Target, the putative septation protein SpoVG from Acholeplasmataceae: MKVTDVKIRKINGESRLRGVASIAFDDCFVVNDIRIIEGEKGIFIAMPSRKTTKGTFRDIAHPVNTETRQVIEESILTKYQDVLNNPVEDKPEQEN

Starting binder, a nanobody (VHH) of 112 residues: EVQLVESGGGLVQAGGSLRLSCVASGIIVSKNKMAWYRQPPGNERDWVATILRKVILYADSVKGRFTVSRDNAKNTLYLQMNSLEPEDTATYYCWDGDNEIWGQGTLVTVSS

Predicted structure:
């Protein structure tokens, strides 16, 4: 499974939310609504989640091992850094 | 057992440079999300920089002056600090984000 595209919508404001990302795998599967958050532990990502019937939150898409989590986070944070440095539009190649 | 040991702190004049080292055991520095933090005297711990695989991110206050690198053969993370200012005075910590382990810290004092 390879990351084949990353799109970032930068969010300006005073909140910790810095952006929303979409990530594509193998040019055939997309996960939307991944949040880019600046917190006390620096910048990190949060997977999309929903509230359960018991009132807790559960990720609706998530990596199941450390290597995959790091690849996803690296891919998104790399594109986010590129967007910060080049604010005009998404760049085509931030995969891999 | 995961262990992080920082070194390289000391007293330096404003405008000077220092390189901090973080030697790790029990993990592989190149495979983990690693970061540098600092705690100024009497203040909370602040994020300085993160390295994850090939991406390196810096806090705005240190961009252009600090550089993170690593030596995979020595399993060591570095923080090169240039153009130091008195506001950079702090205890600097290495952090392993995957295990949530901190080092003991190394004190950097920047005098004017």
């Amino acid at each position: 499974m390879k990351v084949t595209d990353v799109k970032i919508r930068k969010i300006n404001g005073e909140s910790r939310l810095r952006g929303v990302a979409s990530i594509a795998f193998d040019d055939c599967f997309v996960v939307n609504d991944i949040r880019i958050i600046e917190g006390e532990k620096g910048i990190f990502i949060a997977m999309p989640s929903r509230k359960t019937t018991k009132g807790t939150f559960r990720d609706i898409a998530h990596p199941v091992n450390t290597e995959t989590r790091q690849v996803i986070e690296e891919s998104i944070l790399t594109k986010y850094q590129d967007v910060l440095n080049n604010p005009v539009e998404d760049k085509p190649e931030q995969e891999n | 057992e995961v262990q992080l040991v920082e070194s390289g702190g000391g007293l330096v004049q404003a405008g000077g440079s220092l390189r901090l080292s973080c030697v790790a055991s029990g993990i592989i520095v190149s495979k983990n999300k690693m970061a540098w933090y600092r705690q100024p005297p009497g203040n909370e711990r602040d994020w300085v920089a993160t390295i994850l695989r090939k991406v390196i991110l810096y806090a705005d206050s240190v961009k252009g002056r600090f550089t993170v690198s690593r030596d995979n053969a020595k399993n060591t993370l570095y923080l090169q600090m240039n153009s130091l200012e008195p506001e950079d005075t702090a205890t600097y910590y290495c952090w392993d984000g995957d295990n949530e382990i901190w080092g003991q810290g190394t004190l950097v004092t920047v005098s004017s």

The site on SpoVG combines a helical stretch, from Thr66 to Gln81, with the strands and loop running from Glu38 to Phe44. The nanobody's CDRs lie mainly against the helix, while framework residues meet the loop. Numbering is sequential along each chain and follows no antibody scheme. All structures and outcomes here are computed predictions, and none is a laboratory measurement.

Each candidate carries one binder mutation and is compared with the working design, the best so far, which is initially the starting nanobody.

L52D, in CDR2, is predicted to bind far more weakly. The binder's Leu52 packs against the target's Gln70, Glu73 and Glu74, whereas the aspartate variant cannot be placed with confidence. A short, negatively charged side chain probably gives up that packing and is repelled by the glutamates.

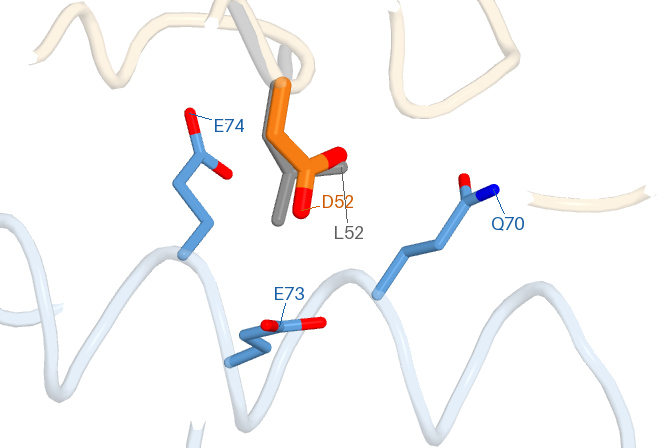
L52D laid onto the working design's pose near Gln70, Glu73 and Glu74, with the old side chain gray, the new one orange and target residues blue. Dashes in these pictures mark polar contacts in a single prediction; the text goes by what most predictions agree on, which may be fewer bonds.

K33Y, in CDR1, underperforms by a wide margin in silico. Lys33 lies against the target's Glu73 and forms a salt bridge with it; with tyrosine, no reliable binding arrangement emerges. The lost positive charge is a likely cause, although the ring's bulk may also contribute.

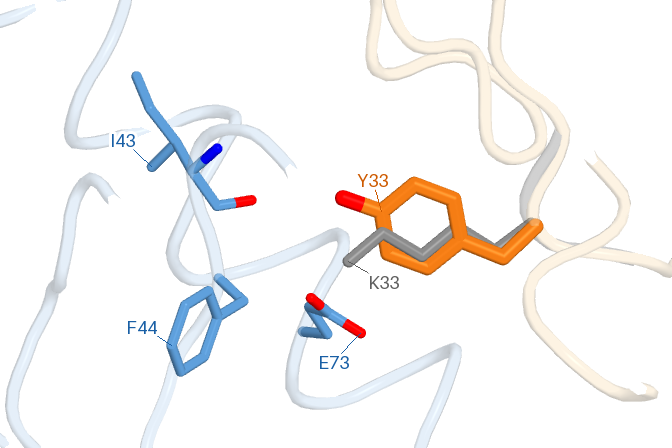
K33Y laid onto the working design's pose, with the target's Ile43, Phe44 and Glu73.

With L57F, in CDR2, predicted affinity rises. Leu57 rests on the target's Ile43, Leu77 and Gln81, and phenylalanine keeps these partners while also reaching Tyr80. The larger ring appears to cover this mostly hydrophobic patch between strand and helix more fully. Elsewhere, the binder's Arg53 exchanges packing on the target's Gln70 for a hydrogen bond to it. This candidate becomes the working design.

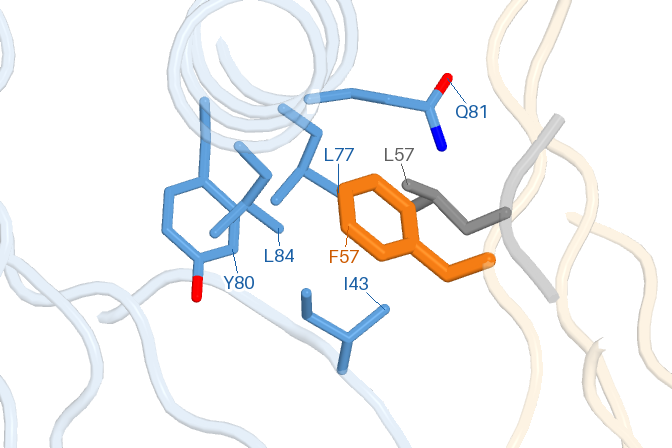
L57F with the target's Ile43, Leu77, Tyr80, Gln81 and Leu84.

L52E is expected to be a much weaker binder. The leucine's packing on the target's Gln70, Glu73 and Glu74 again gives way to an uncertain placement. Glutamate is longer than aspartate but no more successful, which suggests that extra reach cannot offset an acidic group beside acidic neighbours.

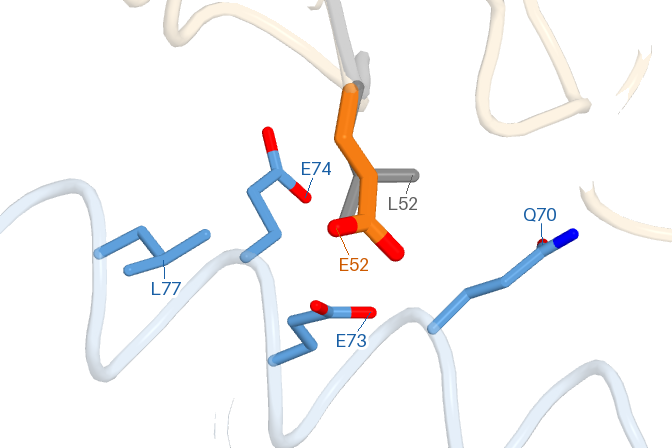
L52E laid onto the working design's pose, with the target's Gln70, Glu73, Glu74 and Leu77.

Predicted affinity is lower for I56K, in CDR2. Both isoleucine and lysine form a backbone hydrogen bond to the target's Gln81, so the local contact does not explain the decline. The binder's Arg53 does lose its hydrogen bond to Gln70. One possibility is that the branched isoleucine helps hold the shape of CDR2.

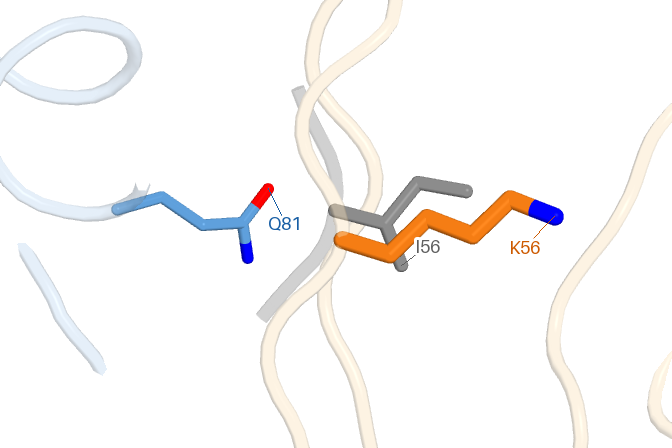
I56K beside the target's Gln81.

N32H, in CDR1, leaves predicted affinity essentially unchanged, and the working design keeps Asn32. Asparagine and histidine alike only graze the target's Gln70. The hydrogen bond from the binder's Arg53 to Gln70 disappears here too, so its loss alone seems insufficient to explain a decline.

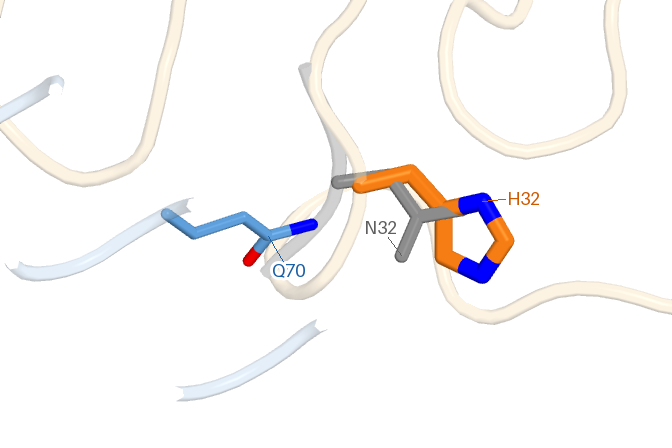
N32H beside the target's Gln70.

R53Y, in CDR2, is predicted to bind much more weakly. Besides hydrogen bonding to the target's Gln70, Arg53 packs on Glu74 and forms a salt bridge with it. The tyrosine variant has no dependable modelled position. This candidate alone cannot distinguish the loss of charge from a poor fit of the rigid ring.

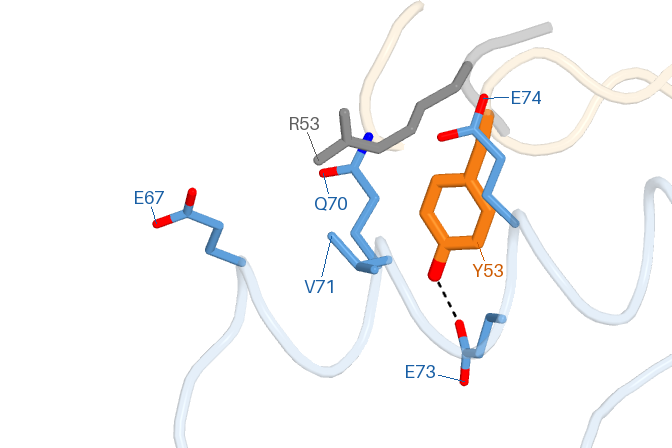
R53Y with the target's Glu67, Gln70, Val71, Glu73 and Glu74.

Predicted affinity falls sharply with L52F. Phenylalanine is hydrophobic, like the leucine that sits against the target's Gln70, Glu73 and Glu74, yet no convincing complex results. Charge therefore cannot account for every failure at this position. Together, the variants suggest a snug space that suits a medium-sized aliphatic side chain.

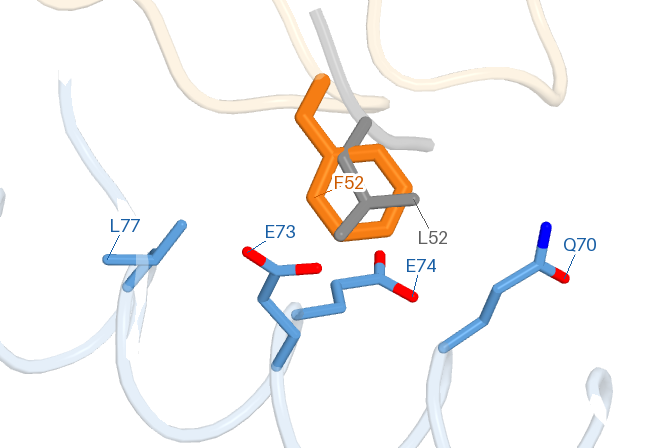
L52F with the target's Gln70, Glu73, Glu74 and Leu77.

F57M performs about as well as the working design in silico, and Phe57 stays. Methionine still reaches the target's Ile43, Tyr80 and Gln81, though not Leu77. The binder's Lys33 loses its packing on Glu73 and a hydrogen bond to the Ile43 backbone, while Arg53 returns from hydrogen bonding to packing on Gln70. A long, flexible hydrophobic chain can apparently stand in for the ring.

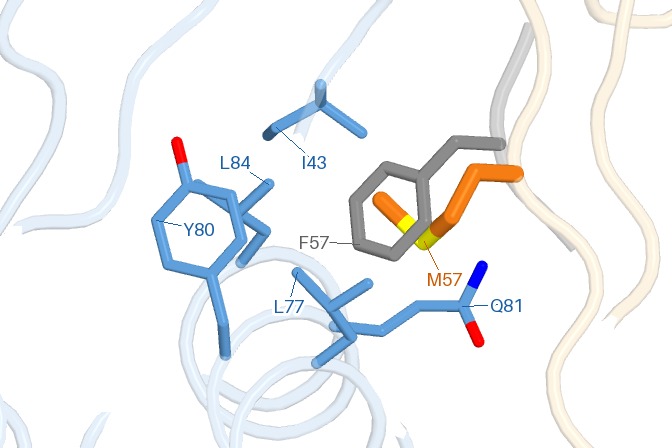
F57M with the target's Ile43, Leu77, Tyr80, Gln81 and Leu84.

N32L is expected to be a weaker binder. Leucine makes as little contact with the target's Gln70 as asparagine does, but the binder's Lys31, Leu52 and Arg53 all lose their interactions with that glutamine. Since histidine is tolerated, a polar residue at position 32 may help keep the neighbouring loops in place.

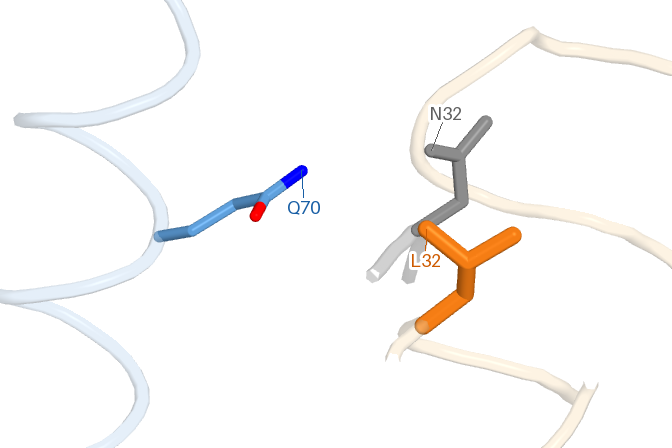
N32L beside the target's Gln70.

I56Y underperforms in silico. Ile56 meets the target's Gln81 through a backbone hydrogen bond, which tyrosine could in principle keep, but the variant's placement is uncertain. As with lysine, the contacts offer no direct explanation, and an effect on the conformation of CDR2 remains conjecture.

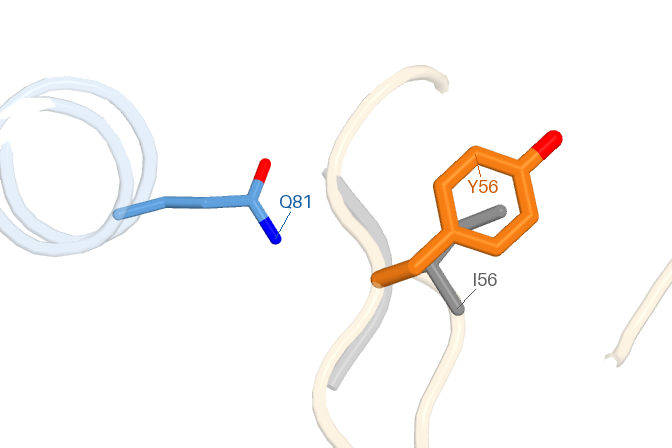
I56Y beside the target's Gln81.

For Y58L, also in CDR2, predicted affinity is lower. Neither side chain touches the target consistently, and the only contact lost is the apparently dispensable hydrogen bond between the binder's Arg53 and the target's Gln70. The interface does not account for this result; Tyr58 may instead support the nanobody's own structure.

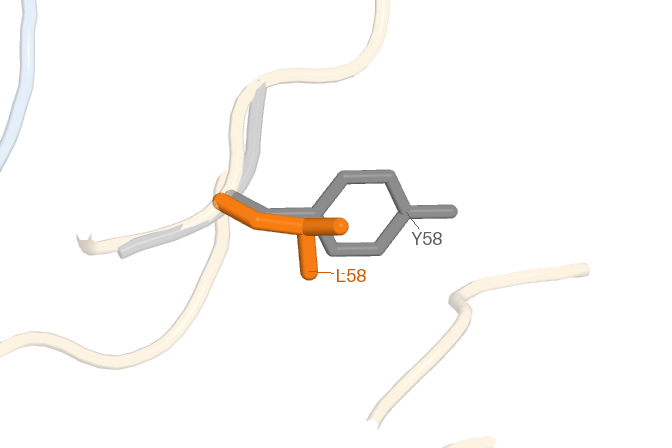
Y58L, with no target residue close enough to be drawn.

R53I is predicted to bind far more tightly. Isoleucine gives up arginine's salt bridge to the target's Glu74 and hydrogen bond to Gln70, but still packs on Glu74 and now hydrogen bonds to it through the backbone. The binder's Leu52 trades Gln70 for Leu77, which Val55 ceases to touch. A compact, branched side chain may let CDR2 seat better on the helix. Positive charge is evidently not required here, so tyrosine's failure more likely reflects its shape. The mutation joins L57F in the working design.

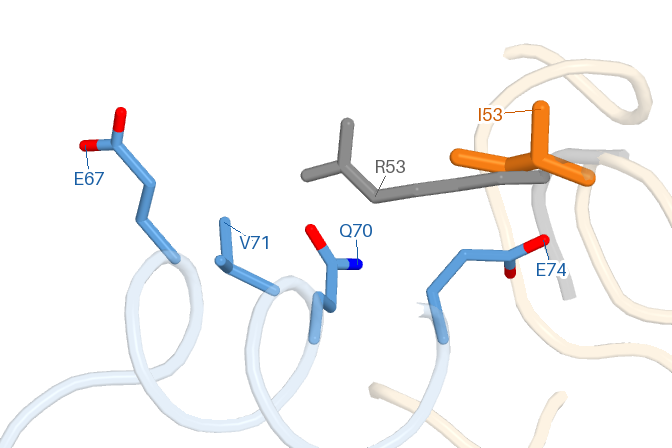
R53I with the target's Glu67, Gln70, Val71 and Glu74.

With V55T, in CDR2, predicted affinity falls steeply. Val55 packs on the target's Thr78 and Gln81. Threonine keeps the Gln81 contact, replaces the packing on Thr78 with a hydrogen bond, and bonds to Glu74 through both side chain and backbone. Meanwhile, the binder's Lys33, Trp47 and Thr50 all lose contact with the target's Ile43. The new polar interactions may draw the nanobody toward the helix at the expense of the strand, and burying a hydroxyl carries a desolvation cost.

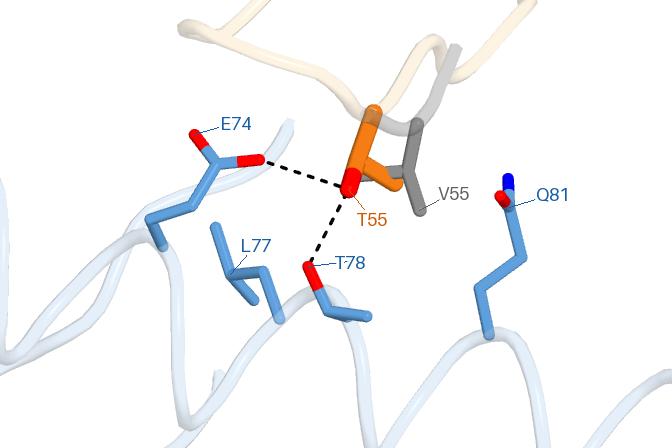
V55T with the target's Glu74, Leu77, Thr78 and Gln81.

D98V, in CDR3, outperforms the working design in silico. Asp98 packs on the target's Thr66 and Gln70 and hydrogen bonds to the latter. Valine retains the packing without that bond, and the binder's Lys33 gains a backbone hydrogen bond to Gln70. A small nonpolar residue is plausibly easier to bury, and it removes a negative charge from the approach to a glutamate-rich helix. The mutation is carried forward.

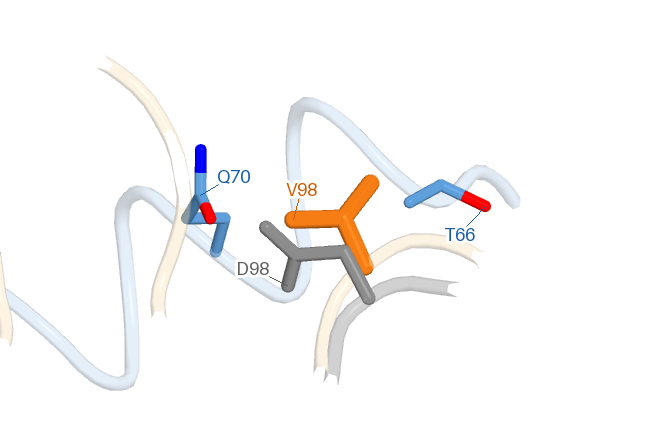
D98V with the target's Thr66 and Gln70.

F57L, which restores the starting residue, is predicted to bind more weakly. Leucine keeps the target's Ile43 and Leu77 but lacks phenylalanine's contacts with Tyr80 and Gln81. The binder's Ile53 gains contact with Val71, and Val55 with Glu74, while Lys33 loses its Ile43 hydrogen bond and Glu73 packing, and Trp47 leaves Glu38. Methionine also disturbs Lys33 without penalty, so the better inference is that reaching Tyr80 matters, as phenylalanine and methionine do and leucine does not.

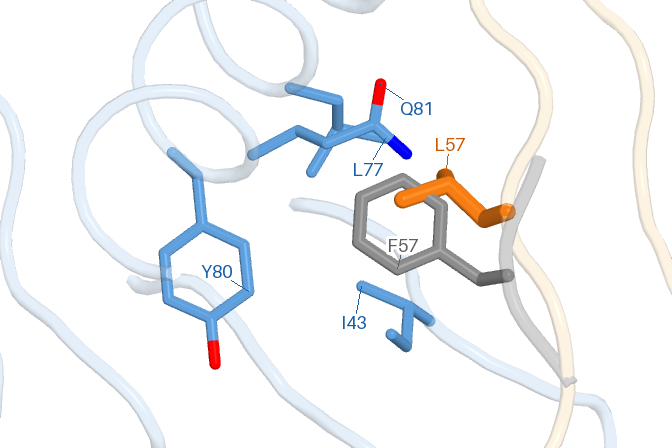
F57L with the target's Ile43, Leu77, Tyr80 and Gln81.

The best design overall combines R53I, L57F and D98V. Its interface is modelled with confidence, and its predicted affinity is far higher than that of the starting nanobody.

Final sequence: EVQLVESGGGLVQAGGSLRLSCVASGIIVSKNKMAWYRQPPGNERDWVATILIKVIFYADSVKGRFTVSRDNAKNTLYLQMNSLEPEDTATYYCWDGVNEIWGQGTLVTVSS

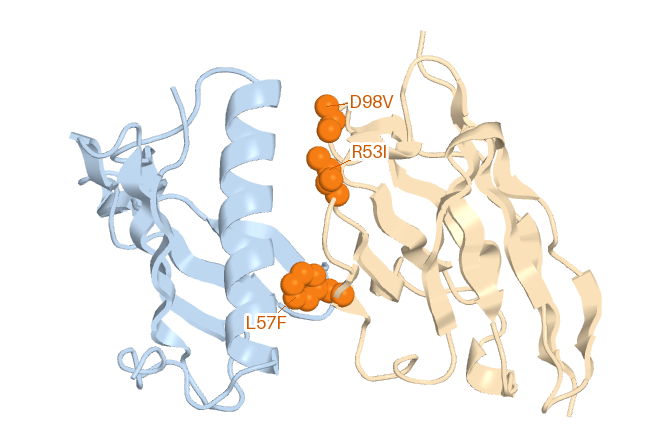
The whole final complex, with the target pale blue, the binder pale orange and the side chains that differ from the start as orange spheres.

Against SpoVG, the predictions favor a largely hydrophobic CDR2 lying along the helix. Binder position 52 prefers leucine against the target's Glu73, Glu74 and Leu77; position 53, a compact isoleucine on Glu74; and position 55, a nonpolar valine on Thr78 and Gln81. Position 57 calls for a hydrophobic side chain long enough to span from Ile43 to Tyr80, either phenylalanine or methionine. Outside CDR2, the predictions favor the binder's Lys33 paired with the target's Glu73, and valine at position 98 against Thr66 and Gln70. The framework residues Tyr37, Glu44 and Trp47 engage the target's loop but remain untested.

The changes to avoid, on this computed evidence, are acidic residues at 52, aromatic rings at 33, 52 or 53, threonine at 55 and leucine at 32. Ile56 and Tyr58 are also best retained, although their side chains make little evident contact. At this site, well-fitted packing tends to be favored over additional hydrogen bonds, even on a helix rich in polar and acidic residues.